Q: What chemical problem does this site on the anti-sigma factor antagonist from the Terrabacteria group pose for a nanobody?

A: Its helices mix greasy side chains with serines and basic residues, beside loops bearing aromatic and acidic groups. A binder must cover hydrophobic surface without stranding polar atoms. All structures and binding outcomes here are computed, not measured.

Q: These are the sequences, numbered sequentially rather than by an antibody scheme.

Target: MELDVRATRENGVCVLELHGEVDVYTSPALKERLVAAIEDGCNDIVVALDGVGFIDSSGLGVLVGGLRRAKERGGAIRLVCTRDNILKIFRITGLDKVFPTFATLEEAKEF

Starting nanobody: QVQLQESGGGLVQPGGSLRLSCAASGSTSGIVERGWYRQAPGKQRELVAAIASTGDTRYADSVKGRFTISRDNAKNTVYLQMNSLKPEDTAVYYCTALSLELLDLYWGQGTQVTVSS

Predicted structure:
């Protein structure tokens, strides 16, 4: 029931590194950090999920809502994820078709 | 732009069964996942079950083997069959819909389930 979000900015790309679980209790904190990054003018955002052990529909909702906001400003959200349980959720819900997803932070930043 | 309406809640004795329903209306063509959450008094809201448009399901460990989520696409309705109910299942149950067309998660108003002797 905890989520730590670390935000950094590297070469015009904002990186949000997540550690913990994304559920209805923690997803408001993730939403706040995504909105803050977009409002600070960072339209290219990478969300790193390899530290995330669990994500539910509320977390998926935050990600897609963030994508909506980024798109309104001509931006994008990319994901870093290698965890099979998370990738399976993305595949069955189709999020893998709307979020470019990479195995490493370097690949996501260079996209 | 998506409206969700739960029904089927009520008072039931331990060991009993209930079936919750959630009808969706509005802009439903882009929905990729339907689900059920619950919130017990003084506790955090938690995922109970979800069903993707593919038919794949997910369950909280606390309800596996007792609860079954299912879907009737013709009626835009999802169901939660709750068997072997326990007092700890007492909660308000909310249905959800995740839309990739509208890029948002939608919530119903909730329906109360009370398991008490």
């Amino acid at each position: 029931m905890e989520l730590d979000v670390r935000a950094t900015r590297e070469n015009g790309v904002c990186v949000l590194e997540l550690h913990g679980e994304v559920d209805v209790y923690t997803s408001p904190a993730l939403k706040e950090r995504l909105v803050a990054a977009i409002e600070d003018g960072c339209n290219d955002i990478v969300v790193a999920l390899d530290g995330v052990g669990f994500i539910d529909s509320s977390g998926l909702g935050v990600l897609v809502g963030g994508l909506r906001r980024a798109k309104e400003r001509g931006g994008a959200i990319r994901l870093v994820c290698t965890r099979d349980n998370i990738l399976k959720i993305f595949r069955i819900t189709g999020l893998d078709k709307v979020f470019p997803t990479f195995a490493t932070l370097e690949e996501a930043k260079e996209f | 732009q998506v409206q969700l309406q739960e029904s089927g809640g009520g008072l039931v004795q331990p060991g009993g069964s209930l079936r919750l329903s959630c009808a969706a209306s509005g802009s439903t063509s882009g929905i990729v996942e339907r689900g059920w959450y619950r919130q017990a008094p003084g506790k955090q809201r938690e995922l109970v079950a979800a069903i993707a448009s593919t038919g794949d399901t997910r369950y909280a460990d606390s309800v596996k083997g007792r609860f079954t989520i299912s879907r009737d696409n013709a009626k835009n309705t999802v169901y939660l069959q709750m068997n072997s109910l326990k007092p700890e299942d007492t909660a308000v149950y909310y249905c959800t819909a995740l839309s990739l067309e509208l890029l948002d998660l939608y919530w119903g108003q909730g329906t109360q389930v009370t398991v008490s002797s």

Each trial alters the best design so far. What would you anticipate from R58H, L98E and L103G in the binder?

A: A large predicted decline, with no reliable pose. Binder R58 in CDR2 lay against target I89, while CDR3's L98 covered target L60 and L103 covered V64 and R68. Trading leucines for a charge and a glycine plausibly undermines that hydrophobic contact.

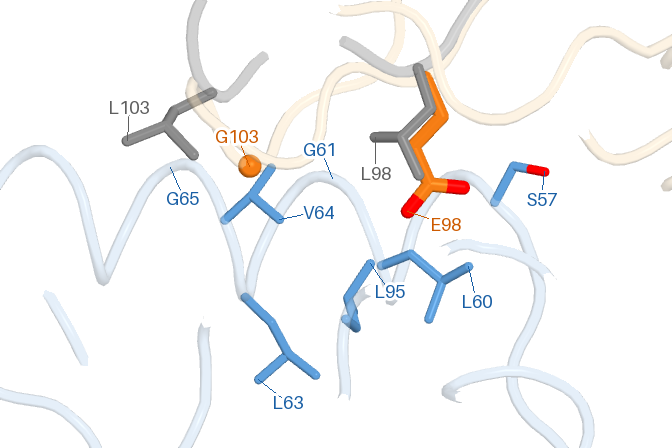
L98E and L103G overlaid on the earlier pose near L60 and V64, with old side chains gray, new ones orange and target residues blue. Here and below, any dashes link polar atoms that lie close in one sampled model; the text counts only contacts that most of the models share.

Q: Is complex formation favoured by E33Q, L98Y and L103V?

A: Strongly disfavoured in the prediction, and the pose is uncertain. Binder E33 in CDR1 hydrogen-bonded to target S57. Glutamine could too, so the reshaped leucine positions are likelier suspects.

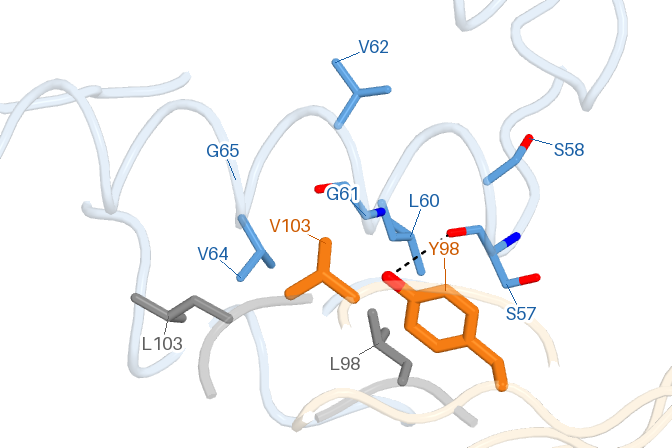
L98Y and L103V near target S57, L60 and V64.

Q: Is the L98Y and L103E variant worth pursuing?

A: No, it is predicted to bind far worse, with no dependable pose. Glutamate might attract target R68, but it is a poor substitute for leucine against V64, and tyrosine may crowd L60.

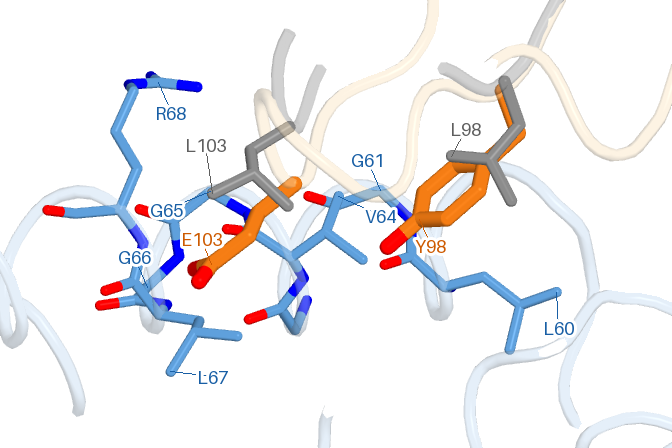
L103E and L98Y overlaid on the earlier pose near target L60, V64 and R68.

Q: Is E33L with D104E an improvement or a regression?

A: A predicted improvement, and both carry forward. Binder L33 rests on target S57 and T93, giving up the hydrogen bond. In CDR3, E104 only grazes target R68, where D104 formed a salt bridge. Removing a charge from the interface at 33 may outweigh those losses, though neither replacement is isolated.

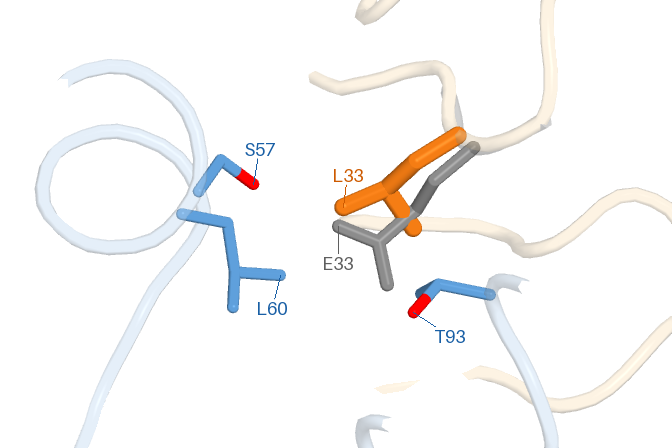
E33L beside target S57, L60 and T93.

Q: Which way does binding move with R58N, L100V and E104D?

A: Downward, in the model. Binder D104 restores the salt bridge to target R68, but N58 loses arginine's current contacts with target F54 and the I55 backbone. In CDR3, V100 keeps target L95 and V98 but loses G94. The bridge apparently cannot compensate.

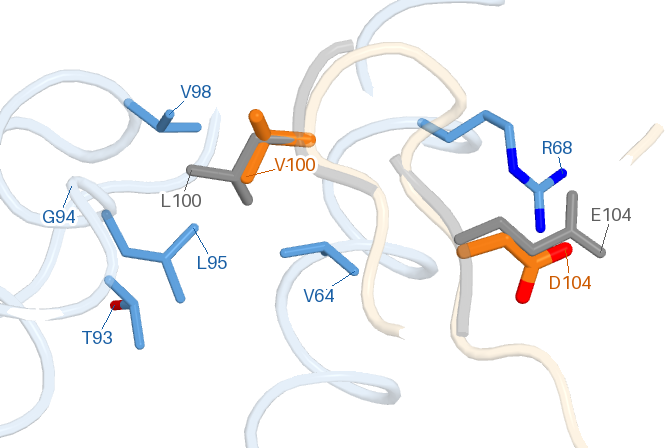
L100V and E104D near target R68, G94, L95 and V98.

Q: So if I introduce L33K, T54N and L98G, does binding go down?

A: Yes, predicted binding drops sharply, and no pose is trustworthy. Lysine returns a charge to position 33, glycine removes the side chain covering target L60, and asparagine replaces the CDR2 threonine against target I92. Any could contribute.

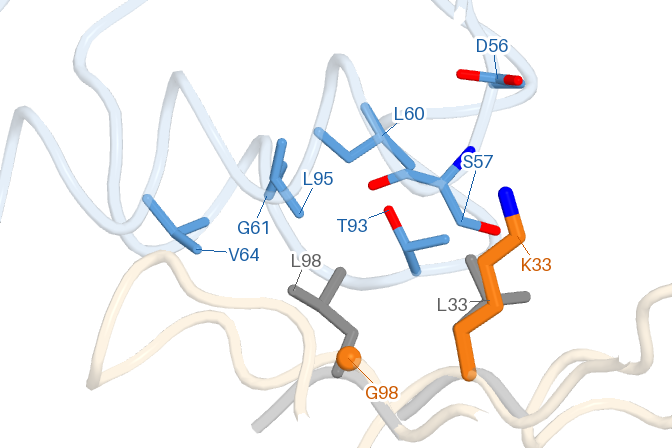
L33K and L98G overlaid on the earlier pose near target S57, L60 and T93.

Q: What would you expect from R58K, L102F and L105M?

A: A large computed decline. Binder K58 loses the hydrogen bond to target I55's backbone. In CDR3, F102 only brushes target R68, as leucine did, while M105 sits closer against S57 and G61. Binder L98 shifts from target L60 to V64, which may be costly.

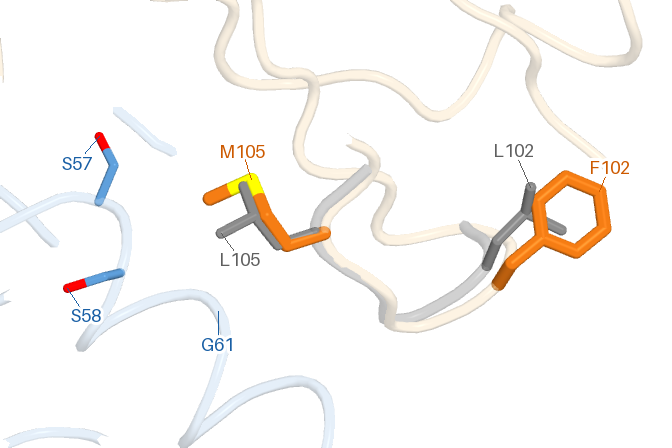
L105M and L102F, with target S57, S58 and G61.

Q: Do T54K and L100F favour or disfavour the complex?

A: They strongly disfavour the modelled complex, leaving its pose unresolved. Lysine may suit target I92 poorly, and phenylalanine may be too bulky for leucine's place against target G94, L95 and V98.

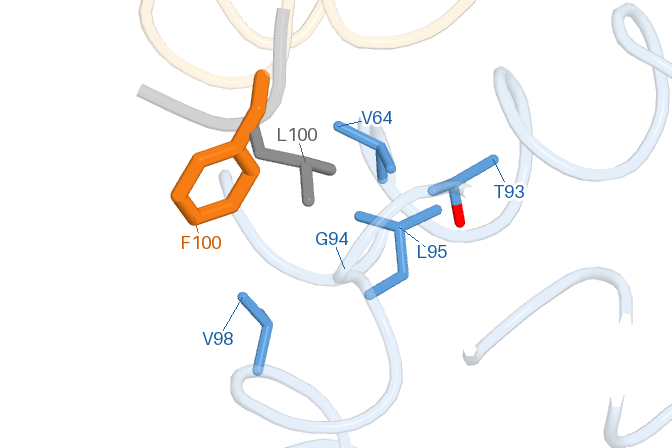
L100F near target G94, L95 and V98.

Q: Is A52L with S53E worth pursuing?

A: No, its predicted binding is much worse. Both CDR2 positions only skimmed target I92. L52 now packs against it, but E53 finds no lasting partner. The binder also loses contacts from L33 to target T93, D56 to I92 and R58 to I55, suggesting a disturbed fit.

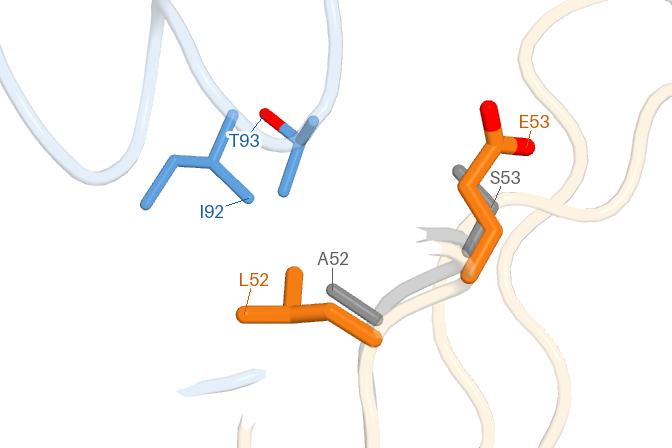
A52L and S53E near target I92 and T93.

Q: Are T54Y and R58Y an advance or a regression?

A: A large predicted regression. Binder Y54 makes only glancing contact with target I92, where threonine nestled. Y58 keeps target F54 but loses the hydrogen bond to I55. The rings seem to add bulk without improving fit.

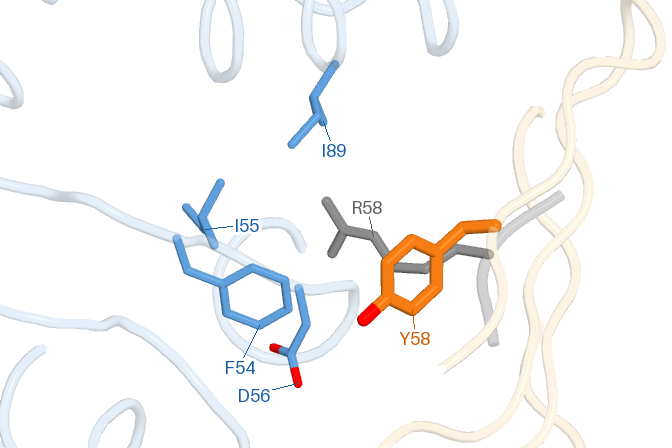
R58Y near target F54, I55 and I89.

Q: In which direction do S53V, L98F and L100N take binding?

A: Steeply downward in the prediction, without a credible pose. Binder S53 hardly met target I92, whereas L98 covered target L60 and L100 lay against L95 and V98. With both contacts altered, blame cannot be assigned.

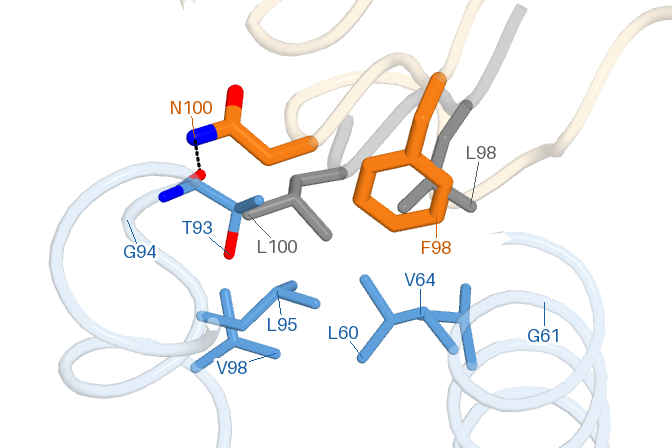
L100N and L98F near target L60, T93 and L95.

Q: If I introduce A52G and L98P, does binding fall?

A: Yes, by a lot in the model, and the pose is in doubt. Glycine sacrifices only slight contact with target I92. Proline replaces the leucine on target L60 and could distort CDR3.

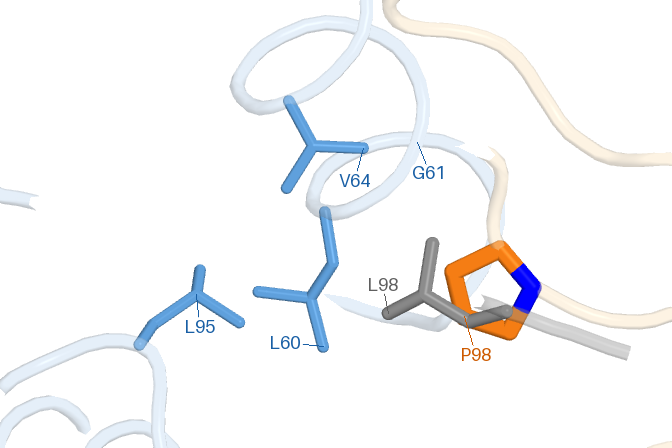
L98P overlaid on the earlier pose near target L60 and V64.

Q: What do you anticipate from L33M, D56K and L98F?

A: A large predicted decline, with no convincing pose. Methionine keeps position 33 hydrophobic, but binder D56, which touched target I92, reverses charge, and a ring may fit poorly against target L60.

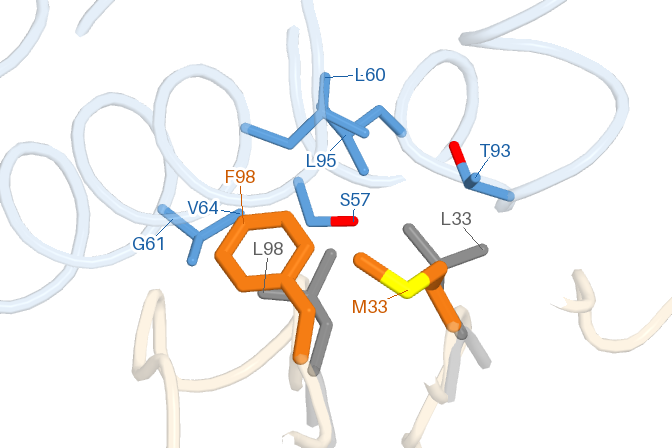
L98F and L33M overlaid on the earlier pose near target S57, L60 and T93.

Q: Is complex formation favoured by L100N alone?

A: Favoured, by prediction, and it carries forward. The binder exchanges leucine's packing on target G94, L95 and V98 for a hydrogen bond to the T93 backbone. A small amide probably suits this helix end, where backbone groups need partners. The earlier decline with L100N therefore points to S53V, L98F or both.

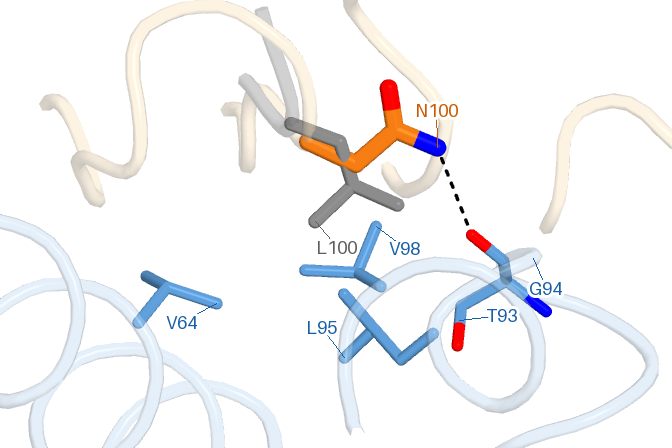
L100N near target T93, G94 and L95.

Q: Is the A52F, L102E and L105H variant worth pursuing?

A: Yes, it is predicted to bind better, and all three stay. Binder F52 extends alanine's contact with target I92 to T93. H105 keeps leucine's packing on target S57 and G61 and hydrogen-bonds to S57's side chain and backbone. E102 remains marginal beside target R68. The first two look useful, but their shares are unknown.

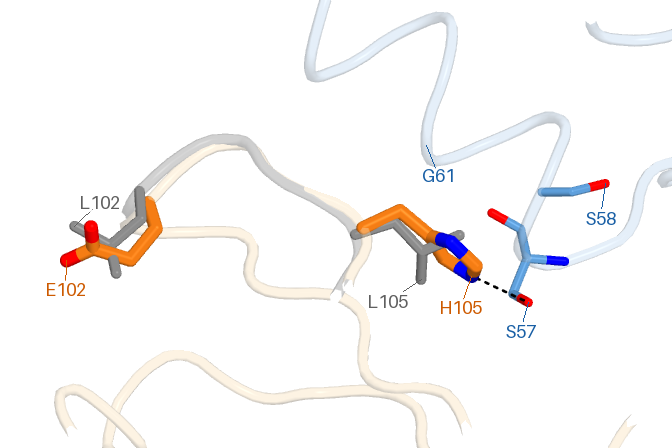
L105H and L102E, with target S57, S58 and G61.

Q: Do S53G, L98I and E104R give an improvement or a regression?

A: A large computed regression. Binder E104 had by now formed a salt bridge with target R68, and arginine puts like charges together instead. I98 still touches target L60 and G53 remains peripheral, but binder N100 and H105 lose their hydrogen bonds. Repulsion may be displacing CDR3.

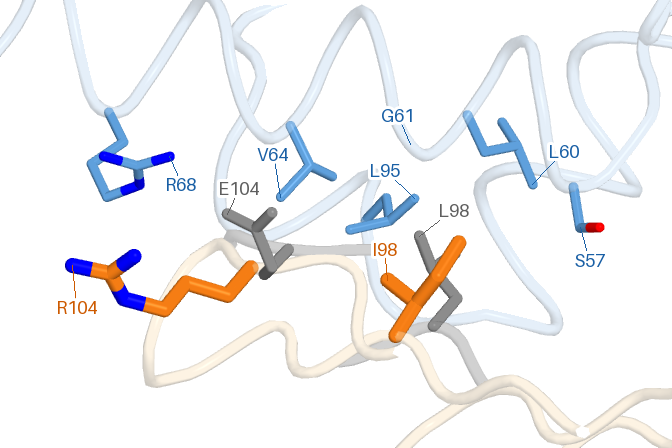
L98I and E104R near target L60, V64 and R68.

Q: Which way does L33F move binding?

A: Far downward, as modelled. The ring meets target S57 as leucine did, but binder H105 loses its hydrogen bond to that serine's side chain. Crowding is a reasonable inference.

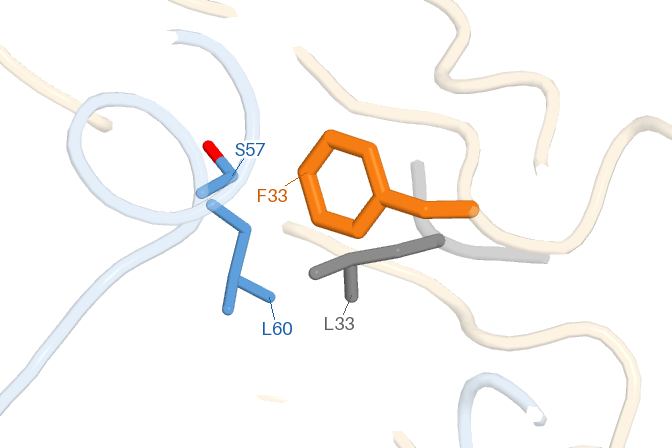
L33F beside target S57 and L60.

Q: So with R58P and L98N, does binding go down?

A: Yes, a steep drop is predicted, with no firm pose. Binder R58 now sits near target K88, so proline removes a possible repulsion. However, it may strain the backbone, and asparagine is a polar partner for greasy target L60.

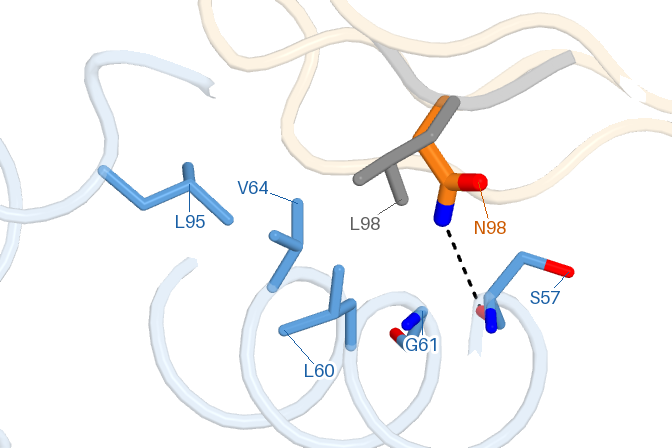
L98N near target L60, V64 and L95.

Q: What would you anticipate from S53M?

A: Essentially no predicted change, so it is not kept. Serine scarcely reached target I92, and methionine makes no persistent contact, suggesting it points away from the interface.

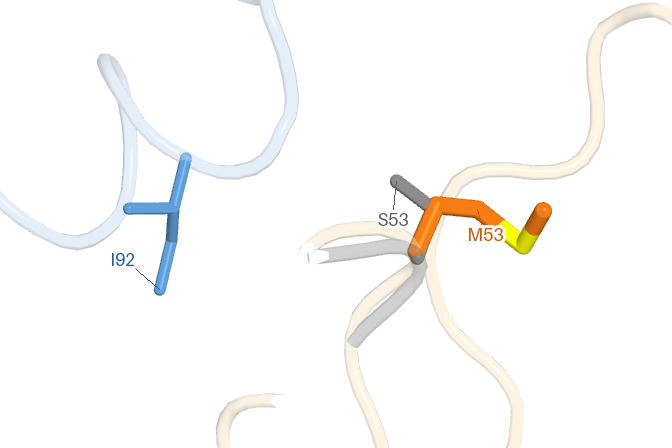
S53M near target I92.

Q: Which design comes out best overall?

A: The one carrying E33L, A52F, L100N, L102E, D104E and L105H. It is predicted to bind far better than the start, with a confidently modelled interface.

Final nanobody: QVQLQESGGGLVQPGGSLRLSCAASGSTSGIVLRGWYRQAPGKQRELVAAIFSTGDTRYADSVKGRFTISRDNAKNTVYLQMNSLKPEDTAVYYCTALSNEELEHYWGQGTQVTVSS

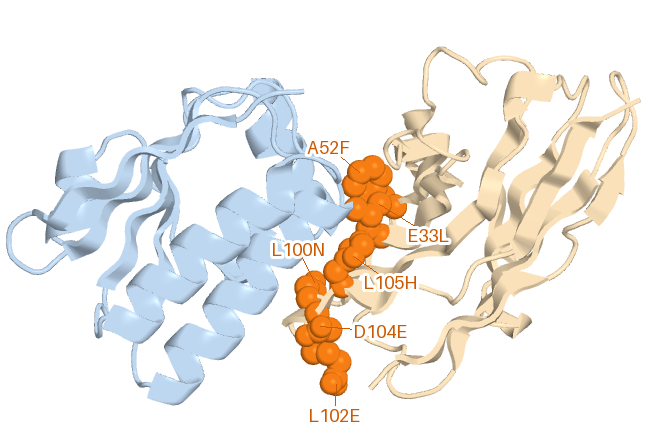
The final complex, with the target pale blue, the binder pale orange and changed side chains as orange spheres.

Q: What does this target want from a binder?

A: The predictions favor a hydrophobic centre with well-placed polar partners. Keep binder L98 on target L60 and L103 on V64, L67 and R68. Every variant replacing either fares far worse, though always alongside other replacements. Binder position 33 suits leucine against target S57, while F52 and T54 cover target I92.

Around these, the models favor binder N100 bonding to target T93's backbone, H105 bonding to S57, and an acidic residue at 104 facing R68. Framework Y37 adds hydrogen bonds to target D56, S57 and S58, while binder Q44 and R45 lean on target Y25 and V24.

Avoid phenylalanine at binder position 33 and, less certainly, positive charge at 104 or bulky residues at 54. Replacing binder R58 never features in a predicted gain, and lengthening S53 to methionine offers none.